# Editing a nanobody against an RNA-binding protein

The target, an RNA-binding protein or one domain of it: MDDKIEKVRVDKWLWWTRFYKTRSLSAKMISSGVVRLNSRRVRKPSAEITIDDVLTLRHGKVVRVIKVLSLEEGRKSYDKAKKMYEDIEQIK

The starting nanobody, numbered sequentially along its chain: EVQLVESGGGLVQPGRSLTLSCAASGFTISNYTLGWYRQAPGKQRELVAAIIVSVKQYADSVKGRFTISRDNAKNSIYLQMNSLRPEDTALYYCAADGLFSDDEYWGQGTQVTVSS

Modelled complex:
């Protein structure tokens, strides 16, 4: 039986998956209001996410909608990071 | 002038259906996260259903009974409510939250009452 973490902090996960270069930047960007968890804007970096959650990330003039597929701990290589989420849509 | 105007509420018996409509004016809904929320007396407002671009999400209490949809051509959002229960009694609000902005718009609400 696997001891998987059911939930993880969103600031860690966005850093693990290489959406942000550092965990500190991840926390700052979340606090600025550019991240939605499902339908709600999230400003607390400590907010938790789980498998199948939908994140909406505003980056400049682009919005990415992604689905969380894995909570595996640790900052990943690009190839491994891409397997931790599904890109649903990208909008400009 | 920005407006969201809900309609379609009313008094219905348990087990019946209602369709709520929300007409948007003053902005185009295509660049917004869209949602239906409800608030029962003495309770906090809660999410019922949301459309995040192409993704639809539902509160556990309404899954399989409620369906959110939108019509970009009519600039309108809908909530189909089937198999209504007394605990669905609430004031239902339509909301729009900007994908590219901090805009947040709310309607005035439409009352849904489910009672024998």
């Amino acid at each position: 039986m696997d001891d998987k973490i059911e939930k993880v902090r969103v600031d860690k996960w966005l850093w693990w998956t290489r959406f942000y270069k550092t965990r500190s930047l991840s926390a700052k960007m979340i606090s600025s209001g550019v991240v939605r968890l499902n339908s709600r804007r999230v400003r607390k970096p400590s907010a938790e996410i789980t498998i199948d959650d939908v994140l909406t990330l505003r980056h400049g003039k682009v919005v990415r909608v992604i689905k969380v597929l894995s909570l595996e701990e640790g900052r990943k290589s690009y190839d491994k990071a891409k397997k931790m989420y599904e890109d649903i849509e990208q909008i400009k | 002038e920005v407006q969201l105007v809900e309609s379609g509420g009313g008094l219905v018996q348990p087990g019946r259906s209602l369709t709520l409509s929300c007409a948007a004016s003053g902005f185009t809904i295509s660049n917004y996260t869209l949602g239906w929320y409800r608030q029962a007396p003495g309770k906090q407002r809660e999410l019922v259903a949301a459309i995040i671009v192409s993704v639809k999400q539902y509160a556990d209490s309404v899954k399989g009974r409620f369906t959110i949809s939108r019509d970009n051509a009519k600039n309108s959002i809908y909530l189909q409510m089937n198999s209504l229960r007394p605990e669905d009694t609430a004031l239902y609000y339509c909301a729009a939250d900007g994908l590219f902005s901090d805009d947040e718009y709310w309607g005035q609400g439409t009352q849904v009452t489910v009672s024998s």

All structures and outcomes came from computing and comparing predicted interfaces, not from measurement.

## CDR2 and the middle of CDR3

The first mutant changed Y to F at position 32, I to V at 52, V to Y at 55 and D to L at 102. Binder Y32 had no lasting contact, I52 met target N38 and V54, V55 met target I88, and D102 formed salt bridges with target R41 and R58. The mutant came out ahead in the prediction and became the working design. Binder V52 now met target V65, and L102 met target G33. Y55 covered target V54, I88 and E89, with a backbone hydrogen bond to E89. This broader coverage may have helped, though no edit was isolated.

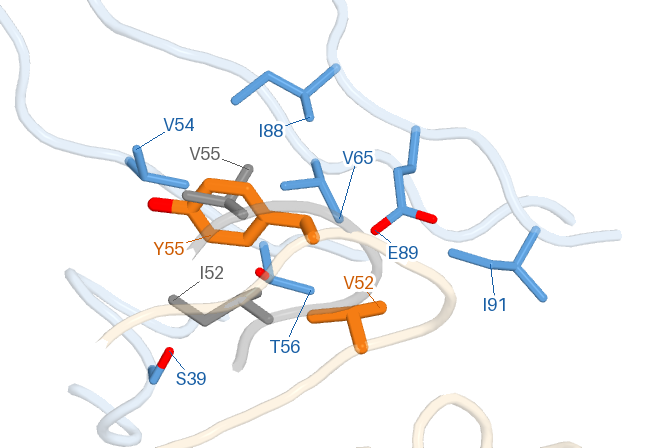
I to V at 52 and V to Y at 55, old side chains gray and new orange, with target V54, V65, I88 and E89 in blue. The close-ups each come from a single predicted structure, whose polar contacts are dashed; the text follows the consensus of the predictions, so the two can differ.

Next came T to L at position 33, S to T at 54, Y to G at 55 and F to L at 100. Binder T33 had touched target R36, S54 and Y55 had bonded to target E89, and F100 had rested among target R58, V62, V63, I91 and K92. The modelled interaction got much weaker. No reliable binding arrangement emerged, so contacts could not explain why.

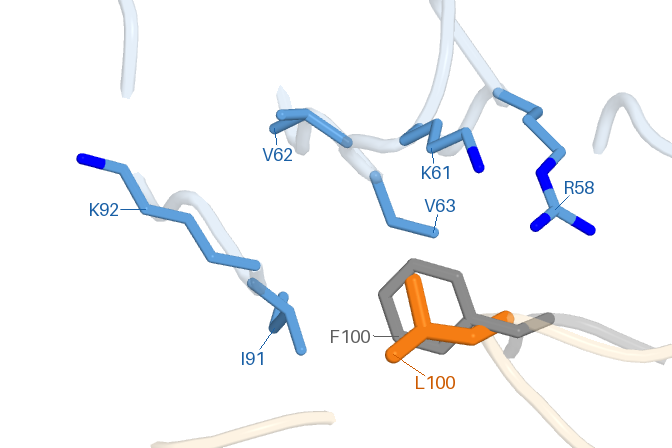
F to L at 100, with target R58, V62, V63 and I91.

Another mutant combined Y to F at position 55, G to T at 98, L to F at 99 and F to V at 100. Binder Y55 had covered target V54 and I88, G98 had made backbone bonds to target R36 and R41, and L99 and F100 had shared target V63. The set was predicted to be strongly deleterious. Both new phenylalanines found contacts, but T98 lost those bonds and V100 had no stable partner, suggesting that CDR3 had loosened.

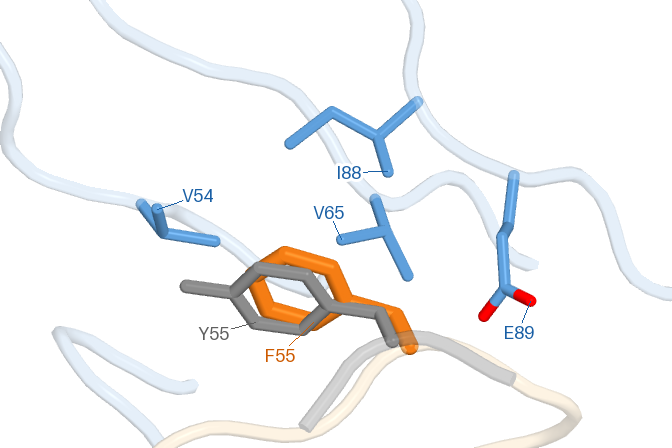
Y to F at 55, with target V54, V65, I88 and E89.

The next edits were Y to R at position 55, F to Y at 100, L to K at 102 and D to T at 103. The old rings had lain against patches around target I88 and V63, while binder L102 met target G33 and D103 grazed target R41. This mutant fell far behind in the prediction and could not be placed reliably. Added positive charge may have suited this arginine-rich surface poorly.

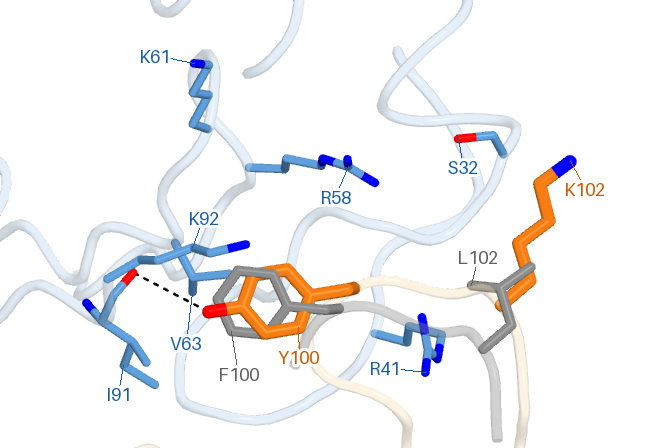
F to Y at 100 and L to K at 102, with target R41, R58 and V63.

A double mutant changed S to T at position 101 and L to D at 102. Binder S101 had made a backbone bond to target R41, and L102 had touched target G33. The modelled interaction got weaker. T101 kept the bond and D102 formed a salt bridge with target R41, but binder V53 lost its backbone bond to target E89. The charge pair apparently did not offset the other changes.

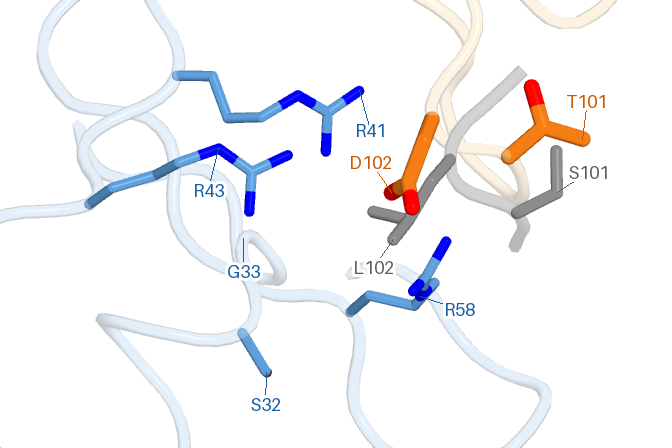
L to D at 102 and S to T at 101, with target G33, R41 and R58.

## CDR1 and the start of CDR2

The following mutant changed T to P at position 33, V to I at 53, S to T at 101 and D to A at 103. Binder T33 had met target R36, V53 had met target E89 and I91, and S101 had bonded to target R41, which D103 brushed. The combination was predicted to be deleterious. P33 and I53 both touched target I91, while binder F100 lost target I91 and K92, and T101 had no steady contact. The new side chains may have displaced the ring.

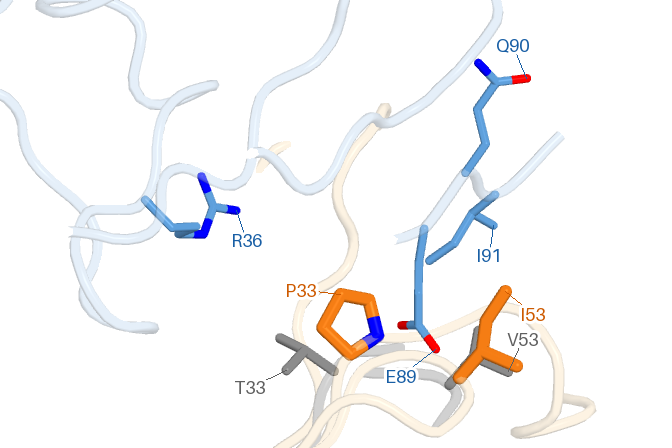
V to I at 53 and T to P at 33, with target R36, E89 and I91.

A single edit, S to I at position 30, replaced a residue with no regular target contact. It was predicted to be neutral and was not kept. Binder I30 also found no partner, probably because it lay outside the interface.

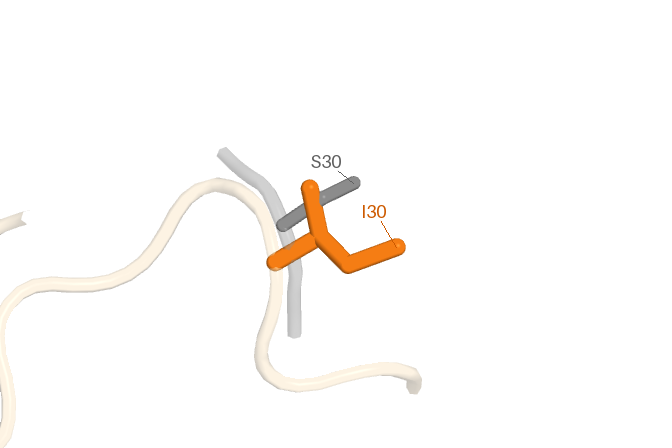
S to I at 30, with no target residue near enough to draw.

Then T to L at position 33 was paired with V to G at 53. Binder T33 had touched target R36, while V53 had touched target I91 and made a backbone bond to E89. The modelled interaction got stronger, and both edits entered the working design. L33 met target S39, G53 only skimmed the surface, and binder Q57 gained a bond to the backbone of target N38. Since CDR2 also lost its backbone bonds to target E89, the contacts did not clearly explain the gain.

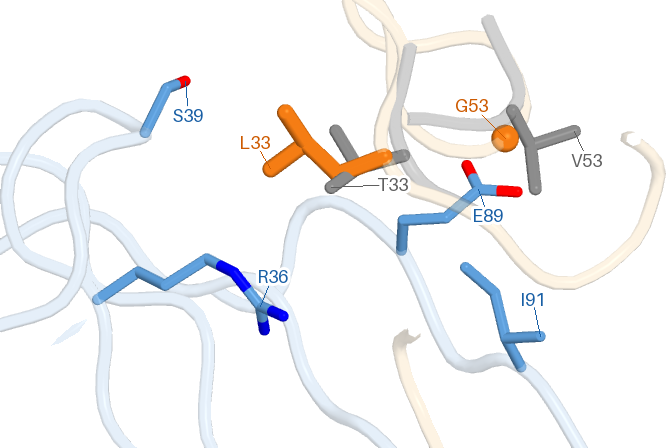
V to G at 53 and T to L at 33, with target R36, S39, E89 and I91.

The edit V to F at position 52 replaced a side chain resting against target V65. It was predicted to be strongly deleterious. Binder F52 reached target T56, V63, V65 and I91, but the ring probably crowded a space better suited to valine. More contacts did not mean a better fit.

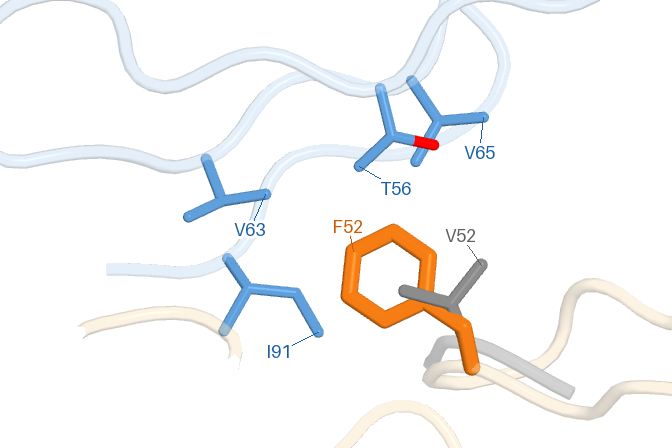
V to F at 52, with target T56, V63, V65 and I91.

## CDR3 and the neighbouring loops

The next mutant changed N to Y at position 31, D to W at 97, L to W at 99 and F to Y at 100. Binder N31 had grazed target I91 and K92, D97 had formed salt bridges with target R36 and R41, and L99 and F100 had shared target V63 and I91. It came out far behind in the prediction. The salt bridges vanished, W99 kept only target V63, and Y100 merely brushed target R58. Lost charge pairing and excess bulk were both plausible causes.

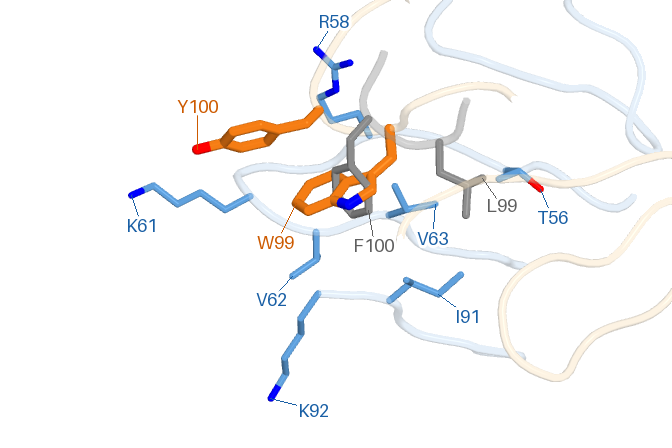
F to Y at 100 and L to W at 99, with target R58, V63 and I91.

On its own, F to I at position 100 replaced the ring lying among target R58, V62, V63, I91 and K92. The modelled interaction weakened. Binder I100 made only a backbone bond to target R58, suggesting that a shorter side chain branched near the backbone could not fill this patch.

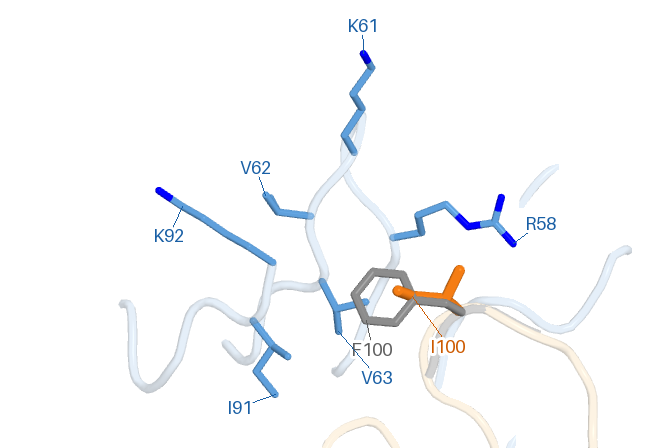
F to I at 100, with target R58, V62, V63, I91 and K92.

Another set comprised A to N at position 50, V to R at 52, D to Q at 97 and F to D at 100. Binder A50 had grazed target S39, V52 had met target V65, D97 had paired with target R36 and R41, and F100 had filled its patch. The predicted effect was strongly deleterious. N50, R52 and Q97 formed hydrogen bonds, and D100 paired with target R58. These polar contacts probably could not repay the loss of nonpolar burial and the original salt bridges.

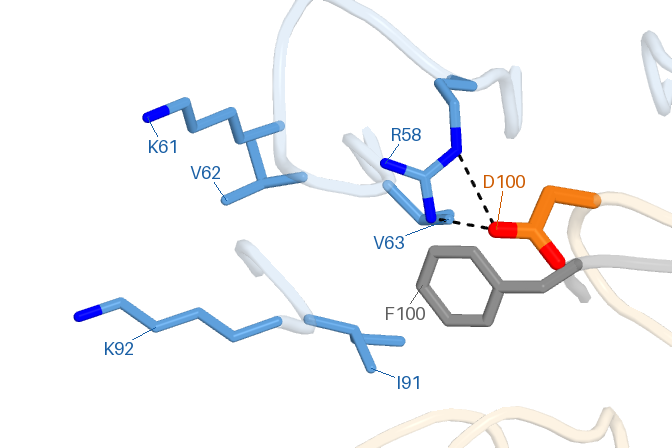
F to D at 100, with target R58, V63 and I91.

## Around target N38, S39 and R41

The following edits were N to M at position 31, Y to W at 55, Q to N at 57 and F to L at 100. Binder N31 had skimmed target I91 and K92, both also contacted by F100. Y55 had covered target V54, V65 and I88, and Q57 had bonded to target N38 and S39. The mutant came out level in the prediction and was not adopted. L100 held only target R58 and V63, but M31 settled against target I91 and K92, W55 spread to target N38 and S39, and N57 kept the bonds. Gains may have balanced losses.

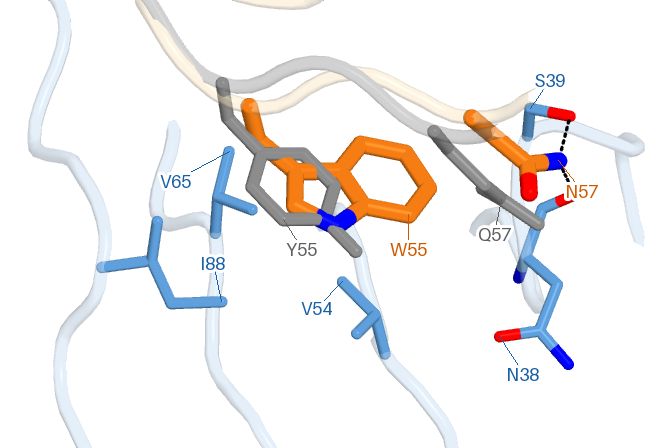
Y to W at 55 and Q to N at 57, with target N38, S39, V54 and I88.

The edit A to R at position 50 replaced a residue in faint contact with target S39. The modelled interaction got weaker. Binder R50 bonded to the backbone of target S39, but Q57 lost its bond to target N38, so the long side chain may have disturbed its neighbour.

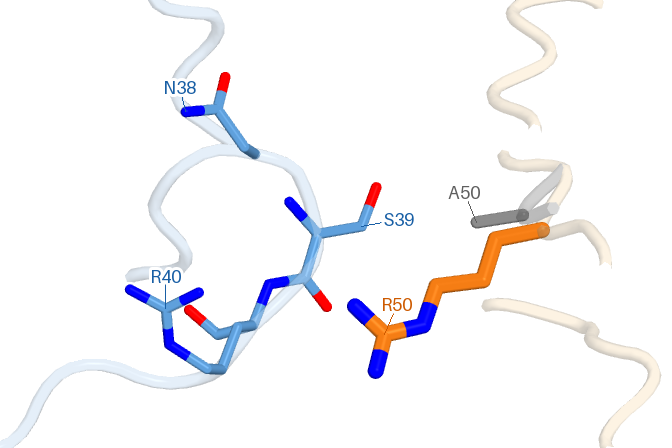
A to R at 50, with target N38, S39 and R40.

Next came V to T at position 52, Y to W at 55, D to I at 97 and L to P at 99. Binder V52 and Y55 had shared target V65, D97 had paired with target R36 and R41, and L99 had touched target V63 and I91. The mutant fell far behind in the prediction. T52 and W55 preserved their positions' contacts, but the salt bridges disappeared, P99 lost target V63, and binder G98 lost its bond to target R36. CDR3 was therefore the likelier cause.

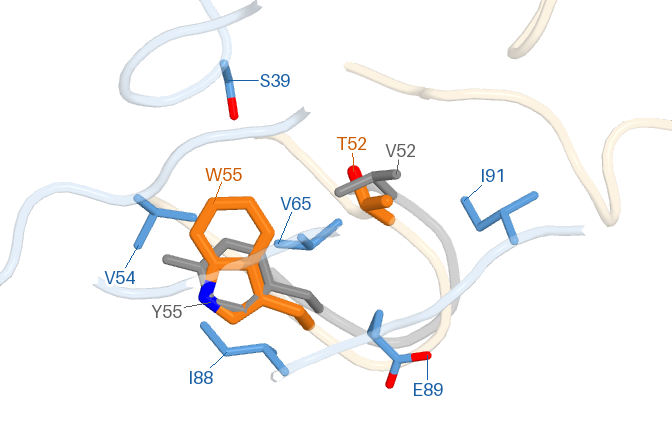
Y to W at 55 and V to T at 52, with target V54, V65 and I88.

The edit E to L at position 104 replaced a residue with no persistent target contact. It was predicted to be beneficial and joined the working design. Binder L104 only grazed target R41, whose backbone bonds shifted from binder G98 and S101 to L102 and D103. Binder S54 also regained its backbone bond to target E89. The benefit probably arose indirectly, through a resettling of the loop.

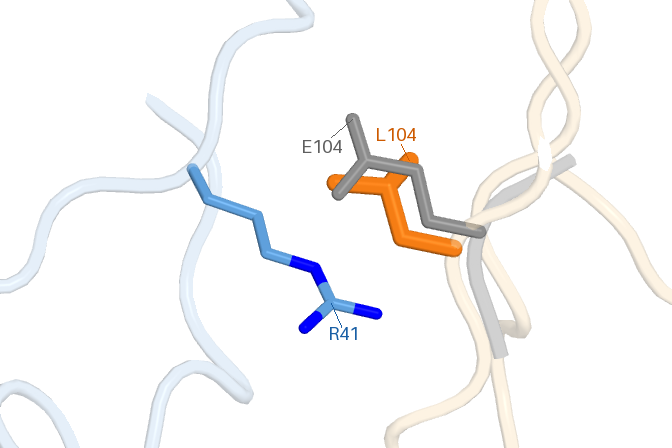
E to L at 104, with target R41.

## The interface as a whole

The best design came out far ahead of the start in the prediction, with a confidently modelled interface. It carried F32, L33, V52, G53, Y55, L102 and L104: EVQLVESGGGLVQPGRSLTLSCAASGFTISNFLLGWYRQAPGKQRELVAAIVGSYKQYADSVKGRFTISRDNAKNSIYLQMNSLRPEDTALYYCAADGLFSLDLYWGQGTQVTVSS

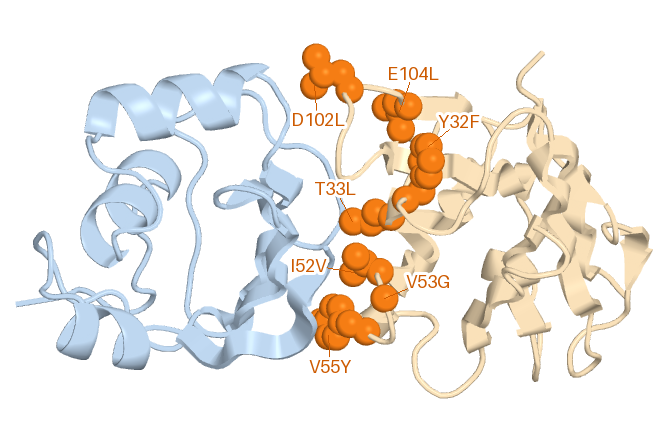
The final complex, target pale blue and binder pale orange, with side chains that differ from the start as orange spheres.

The predictions favored nonpolar coverage of the target's strands. Binder V52 and an aromatic residue at 55 covered target V54, V65 and I88, while binder L99 and F100 covered the patch around target V63 and I91. Polar contacts complemented these: an acidic D97 for target R36 and R41, CDR3 backbone bonds to the same arginines, S54 for target E89, and an amide at 57 for target N38 and S39. Binder L33 with G53 was favored as a pair, and leucine was preferred to glutamate at 104.

Single edits argued against phenylalanine at 52, arginine at 50 and isoleucine at 100. Less directly, combined edits argued against removing the charge at 97 or the ring at 55. Replacing F100 broke even only when leucine came with added contacts elsewhere, so the predictions favored keeping that ring and avoiding extra bulk at 50 and 52.